An arginine on one of the target's helices is the most distinctive residue of our site, with a long, positively charged side chain. The target is a bacterial DUF5615 domain-containing protein, possibly just one domain of it, and the binder is an antibody Fv. Every structure and every effect on binding described here is a computational prediction, not a measurement.

Target: MRLLFDQNLPPRLVTTLVTMYPGSVHVSMVGFDRAADRLVSDYACDHGYIVVTKDADFTELALASGSGLKVVWLRLGNCTTSKIEMVLRDCREAISRLGEDPDARVLSLE

Starting antibody: VH: QVQLKQSGAELMKPGASVKISCKATGYTFTLHFMEWVKQRPGHGLEWIGEILPLYDYTNYNEKFKGKATLTADTSSNTAYMQLSSLTSEDSAVYYCARDGRSSRTGLYIDGFAFWGQGTSVTVSS VL: DIQLTQSPASLSASVGETVTITCRASGNIGEDLAWYQQKQGKSPQLLVYNADNLIDGVPSRFSGSGSGTQYSLKINSLQPEDFGNYYCQHRDSSPLTFGGGTKLELK

Numbering runs sequentially along each chain rather than following an antibody scheme, so that arginine is target Arg12. Each step is compared with the current lead, initially the starting antibody.

## Step 1: Two aromatics and a glycine

We begin with heavy-chain Phe33Trp and Tyr57Met, plus light-chain Gly30Asn. Phe33 rests against target Pro11, Arg12 and Thr15, Tyr57 against Pro11, Ser28 and Met29, and Gly30 grazes Thr80. The combination is computed to be strongly unfavorable and is dropped. No reliable binding arrangement emerges. Reshaping both aromatics may spoil the fit around target Pro11, but we cannot single out an edit.

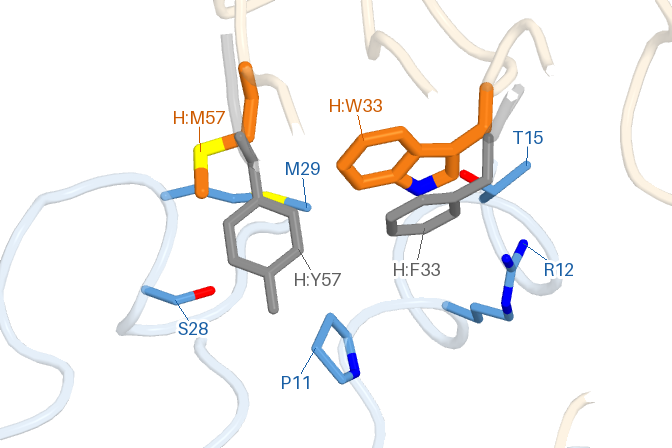
Heavy-chain Phe33Trp and Tyr57Met near target Pro11, Arg12 and Met29, with old side chains gray, new ones orange and target residues blue. In every panel, a dashed line is a polar contact in that particular model; the text counts only contacts that most of the models share.

## Step 2: Histidine, tyrosine and aspartate

Next come heavy-chain His32Tyr and Tyr55Asn, with light-chain Asp32Ser. His32 brushes target Thr15, and Asp32 contacts Thr80. Tyr55 covers target Val25 and Met29 and hydrogen-bonds to the Ser24 backbone. The computed effect is again very unfavorable, so the starting antibody stays. The complex cannot be placed with confidence, though losing the ring at 55 is a plausible contributor.

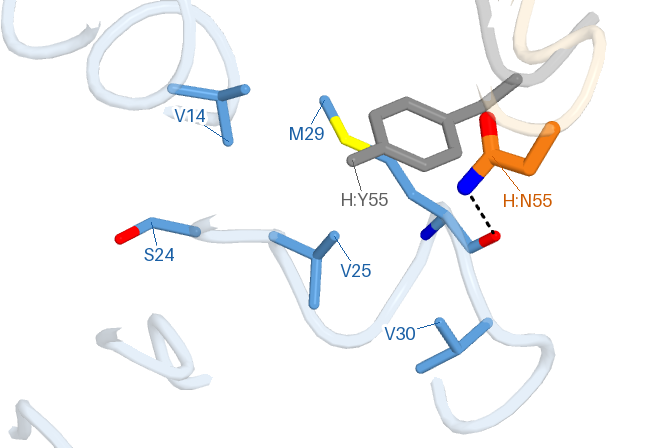
Heavy-chain Tyr55Asn beside target Ser24, Val25 and Met29.

## Step 3: Light-chain position 91

Light-chain Arg91His replaces an arginine lying against target Arg12, positive beside positive. This edit is computed to be favorable and gives us a new lead. The histidine makes no persistent contact, so the benefit probably comes from relieving repulsion. Elsewhere, heavy-chain Leu107 meets target Glu85, and heavy-chain Arg101 forms a salt bridge with that glutamate, although it also comes near positively charged Arg89.

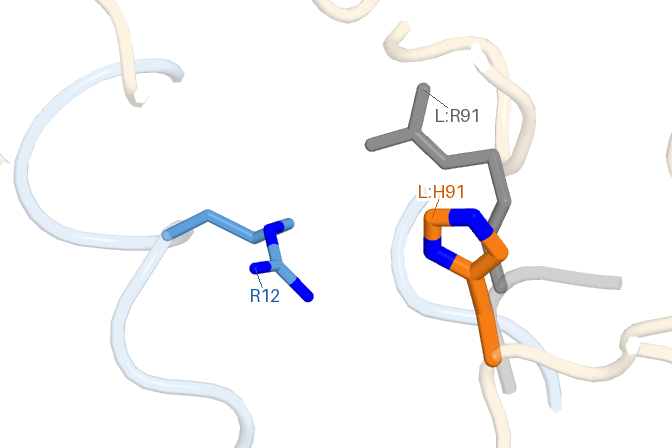
Light-chain Arg91His next to target Arg12.

## Step 4: Light-chain position 32

Light-chain Asp32Ile puts a hydrocarbon where an acid touches target Thr80. The change is computed to be neutral, and we keep aspartate. Isoleucine still touches Thr80, suggesting that this contact needs no charge. Heavy-chain Leu107 gains contact with target Ser82, while the heavy-chain Arg101 salt bridge and the backbone hydrogen bond from light-chain Asn28 to target Asn78 disappear.

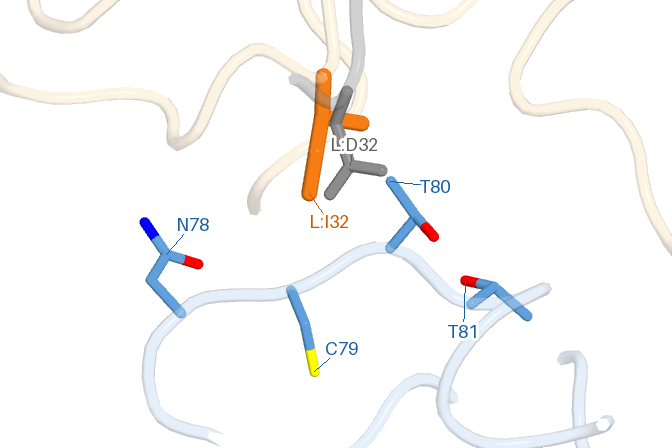
Light-chain Asp32Ile beside target Asn78 through Thr81.

## Step 5: A hydroxyl at heavy-chain 57

Heavy-chain Tyr57Phe removes the hydroxyl from a ring that, in the current lead, lies on target Ser28 and Met29. The computation finds essentially no difference, so tyrosine stays. Phenylalanine keeps both neighbors, which suggests that the hydroxyl adds little. Heavy-chain Arg101 meanwhile trades its salt bridge for a hydrogen bond to target Thr15.

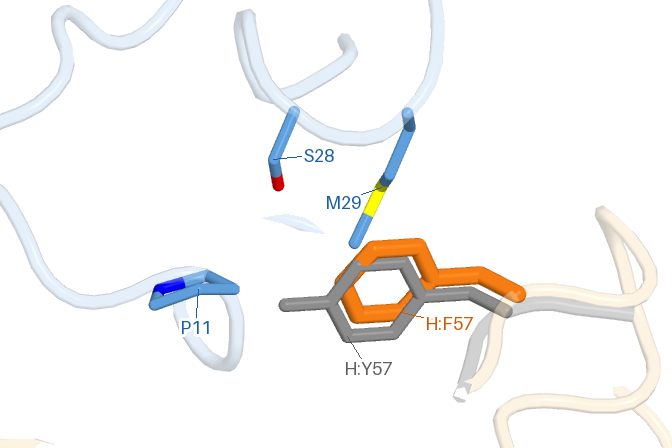
Heavy-chain Tyr57Phe with target Pro11, Ser28 and Met29.

## Step 6: Heavy-chain position 108

Now consider heavy-chain Tyr108Gln. The tyrosine lies against target Arg12, Thr16 and Thr81, hydrogen-bonds to Arg12, and uses its backbone to bond to Glu85. This edit too is computed to be neutral and is left behind. Glutamine loses the Arg12 hydrogen bond but retains the rest, and heavy-chain Asp110 gains a bond to the target Thr81 backbone. A long polar side chain can apparently stand in for this ring.

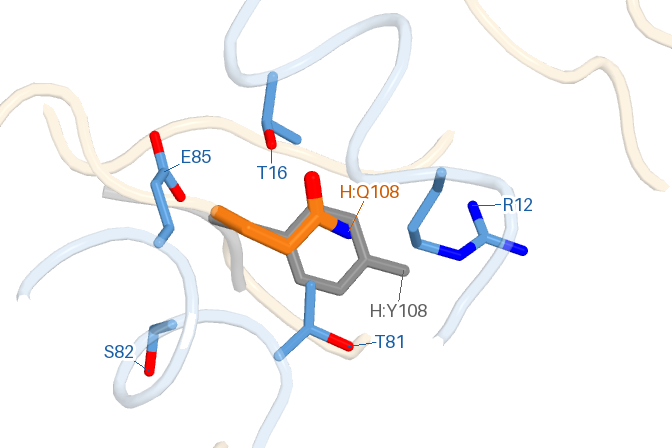
Heavy-chain Tyr108Gln among target Arg12, Thr16, Thr81 and Glu85.

## Step 7: Two tyrosines and an isoleucine

Heavy-chain Tyr55Leu and Tyr108Thr arrive with light-chain Ile29His. Tyr55 covers target Val25 and Met29, Tyr108 spans Arg12, Thr16, Thr81 and Glu85, and Ile29 skims Asn78. Together they are computed to be unfavorable, and the lead stands.

Leucine keeps only target Met29, threonine gives up Arg12 and Thr81 while adding a hydrogen bond to Glu85, and histidine still only skims Asn78. Target Arg12 loses its salt bridges to heavy-chain Glu35 and Glu50, pairing instead with heavy-chain Asp110. Thinner packing and this rearrangement may share the blame.

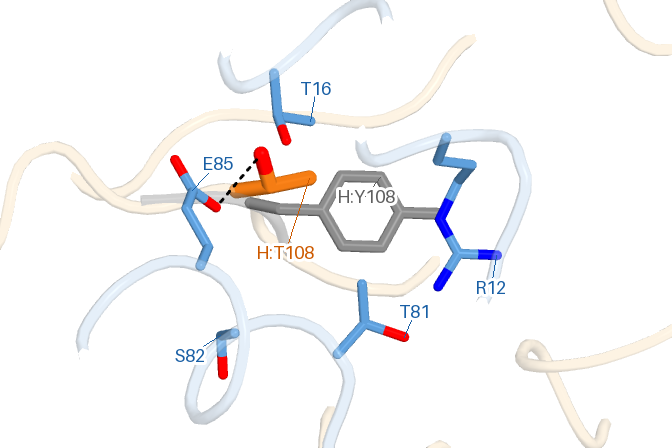
Heavy-chain Tyr108Thr among target Arg12, Thr16, Thr81 and Glu85.

## Step 8: Ring size at heavy-chain 57

Heavy-chain Tyr57Trp enlarges the ring over target Ser28 and Met29. Here the computed effect is favorable, and the variant becomes the current lead. Tryptophan holds those contacts and also reaches target Pro11. Since phenylalanine made no difference, the likely advantage is the broader indole surface, which suits proline and methionine neighbors.

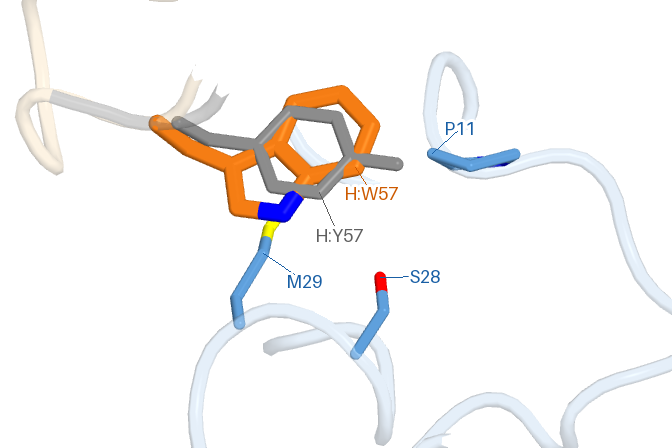
Heavy-chain Tyr57Trp with target Pro11, Ser28 and Met29.

## Step 9: Leucine, arginine and aspartate

We try heavy-chain Leu54Phe and Arg101Gln with light-chain Asp92Tyr. Leu54 has no regular target partner, Arg101 now hydrogen-bonds to the target Thr16 backbone and sits near Arg89, and Asp92 just reaches Asn78. The set is computed to be markedly unfavorable and is discarded. Neither Phe54 nor Gln101 holds a contact, while Tyr92 packs against and hydrogen-bonds to target Asn78. Losing the arginine may matter, but these contacts hardly explain so large a drop.

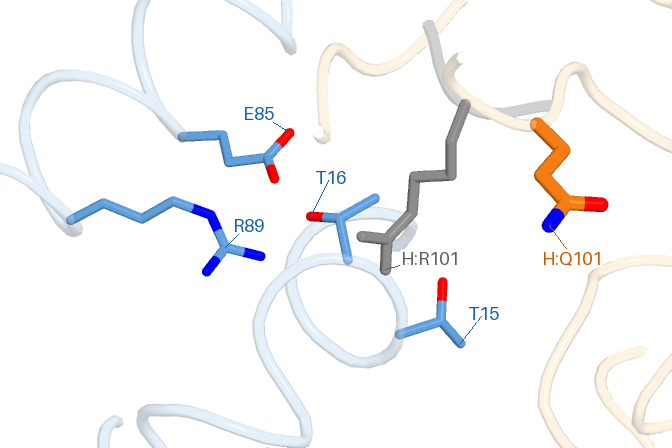
Heavy-chain Arg101Gln near target Thr15, Thr16, Glu85 and Arg89.

## Step 10: Charges on the heavy chain

Glu50Lys, Leu52Lys and Gly106Asp all fall in the heavy chain. Glu50 forms a salt bridge with target Arg12, Leu52 nestles against Thr15 and Met29, and Gly106 grazes Glu85. The computed result is severely unfavorable, and we keep the lead. With no dependable structure, we can only infer why: Lys50 would face target Arg12, Asp106 would approach Glu85, and Lys52 would put charge on a largely nonpolar patch.

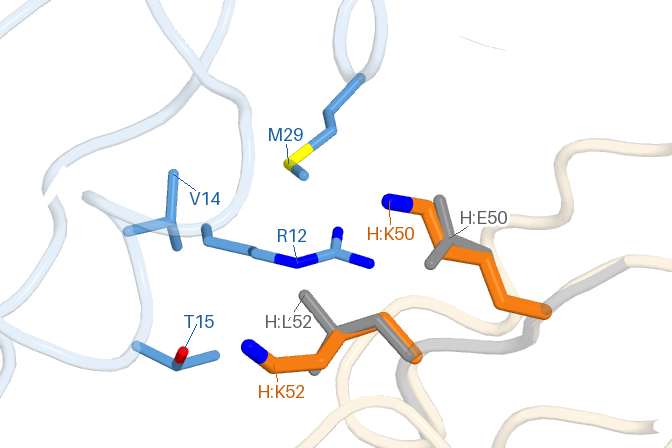
Heavy-chain Leu52Lys and Glu50Lys, laid onto the earlier design's pose, near target Arg12, Thr15 and Met29.

## Step 11: Ring size at light-chain 91

Light-chain His91Trp replaces a histidine that now lightly touches target Arg12. Predicted binding is about unchanged, so histidine remains. Tryptophan does lie against Arg12, and heavy-chain Asp110 bonds to the target Thr81 backbone. As either ring serves, the earlier gain probably reflects removing the positive charge.

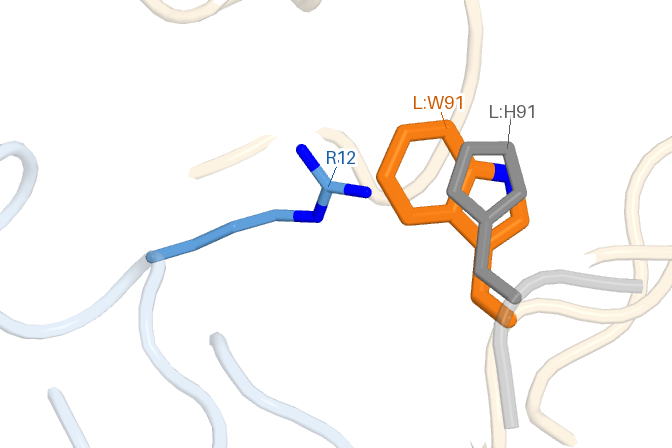
Light-chain His91Trp next to target Arg12.

## Step 12: Three light-chain positions

Glu31Asp, Asp32Asn and Leu96Tyr are all light-chain edits. Glu31 brushes target Thr80, Asp32 rests on it, and Leu96 has no lasting contact. This trio is computed to be favorable and passes into the current lead.

Asn32 keeps target Thr80 and adds a hydrogen bond to the Cys79 backbone. Asp31 still brushes Thr80, Tyr96 just reaches Arg12, and heavy-chain Phe33 extends to Met29. An amide can donate a hydrogen bond where a carboxylate cannot, an appealing explanation, but the credit belongs to the group.

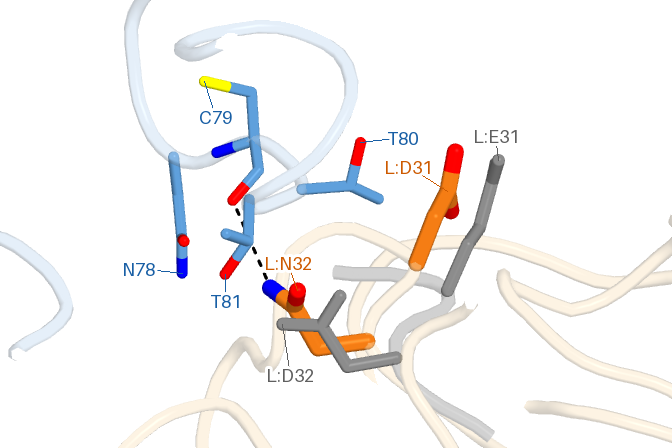
Light-chain Asp32Asn and Glu31Asp beside target Asn78 through Thr81.

## Step 13: Tryptophan, aspartate and tyrosine

Heavy-chain Trp57Tyr and Asp110Glu accompany light-chain Tyr96Ile. Trp57 covers target Pro11, Ser28 and Met29 and hydrogen-bonds to the Ser28 backbone. Asp110 has no consistent partner, and Tyr96 skims target Arg12. The combined effect is computed to be unfavorable, so none is kept.

Tyr57 loses target Pro11 and the hydrogen bond, while Glu110 and Ile96 make only glancing contacts. The salt bridge from heavy-chain Asp99 to target Arg12 also goes. The smaller ring probably contributes, consistent with step 8.

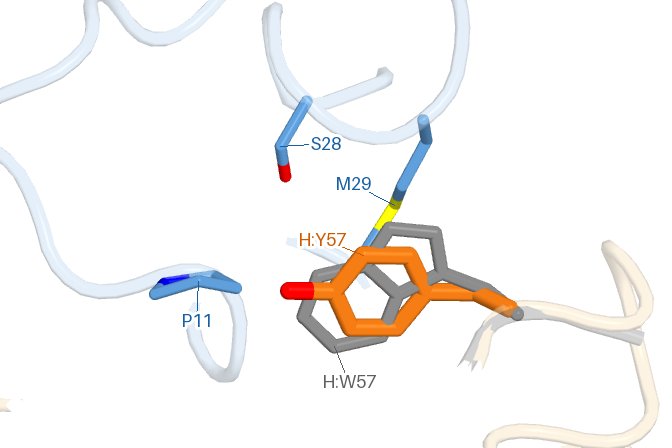
Heavy-chain Trp57Tyr with target Pro11, Ser28 and Met29.

## Step 14: Two tyrosines and a glycine

We pair heavy-chain Tyr55Phe and Gly111Ala with light-chain Tyr96Ile. Tyr55 lies across target Val14, Val25 and Met29 and bonds to the Ser24 backbone. Gly111 has no steady partner, and Tyr96 skims target Arg12. Again the computed effect is unfavorable, leaving the lead in place.

Phe55 preserves the packing but lacks the hydroxyl for target Ser24. Neither Ala111 nor Ile96 holds a contact, and heavy-chain Phe33 loses target Met29. The missing hydrogen bond may be costly, but Tyr96Ile also features in step 13's setback.

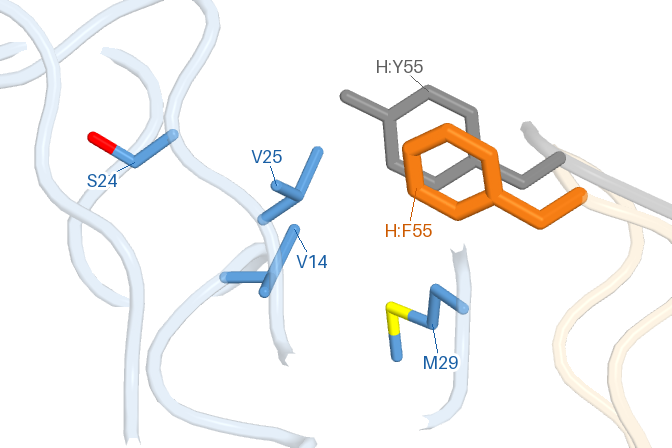
Heavy-chain Tyr55Phe with target Val14, Ser24, Val25 and Met29.

## Step 15: Heavy-chain 55, 57 and 110

Here we make heavy-chain Tyr55Trp, Trp57Val and Asp110Gln. Both rings lie on target Met29, with Tyr55 bonding to the Ser24 backbone and Trp57 to that of Ser28, while Asp110 has no regular contact. The set is computed to be highly unfavorable and is rejected. No trustworthy complex appears. Crowding at 55 and lost surface at 57 are possible causes.

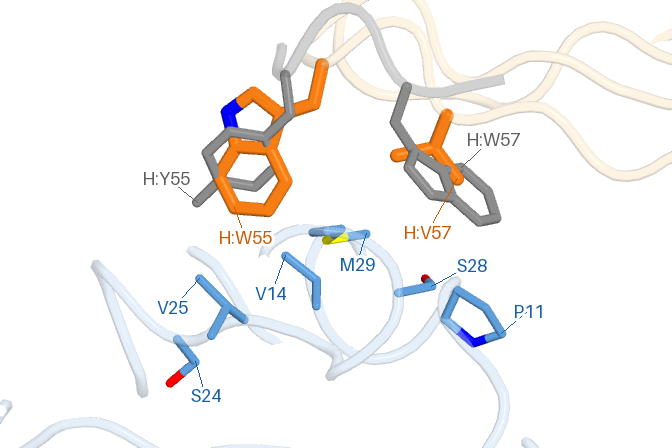
Heavy-chain Tyr55Trp and Trp57Val around target Pro11, Ser24, Ser28 and Met29.

## What this target wants

The best design is the lead from step 12, predicted to bind far better than the start, with a confidently modelled interface. It carries heavy-chain Tyr57Trp and light-chain Glu31Asp, Asp32Asn, Arg91His and Leu96Tyr.

Final antibody: VH: QVQLKQSGAELMKPGASVKISCKATGYTFTLHFMEWVKQRPGHGLEWIGEILPLYDWTNYNEKFKGKATLTADTSSNTAYMQLSSLTSEDSAVYYCARDGRSSRTGLYIDGFAFWGQGTSVTVSS VL: DIQLTQSPASLSASVGETVTITCRASGNIGDNLAWYQQKQGKSPQLLVYNADNLIDGVPSRFSGSGSGTQYSLKINSLQPEDFGNYYCQHHDSSPYTFGGGTKLELK

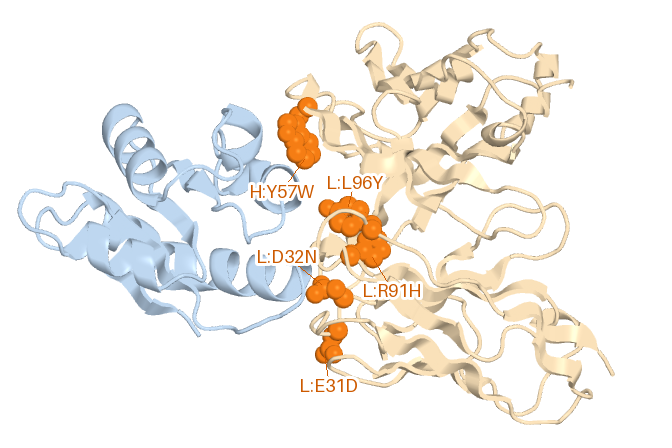
The whole final complex, with the target pale blue, the binder pale orange and side chains that differ from the start as orange spheres.

The predictions favor surrounding target Arg12 with acids, here heavy-chain Glu35, Glu50 and Asp99, and an uncharged residue at light-chain 91. Around target Pro11 and Met29 they favor broad nonpolar surfaces: heavy-chain Phe33, Leu52, Tyr55 and especially Trp57. Tyr55 and Trp57 also hydrogen-bond to the target backbone.

Near target Glu85, the favored design keeps heavy-chain Arg101 and Leu107, with tyrosine at 108, where glutamine does about as well. Along target Asn78 through Ser82, it offers polar partners in light-chain Asn28, Asn32, Asn50 and Asp92, though their individual contributions remain uncertain.

Above all, the predictions argue against positive charge beside target Arg12. Less firmly, since those edits come in groups, they discourage replacing heavy-chain Tyr55 or putting a small side chain at heavy-chain 57.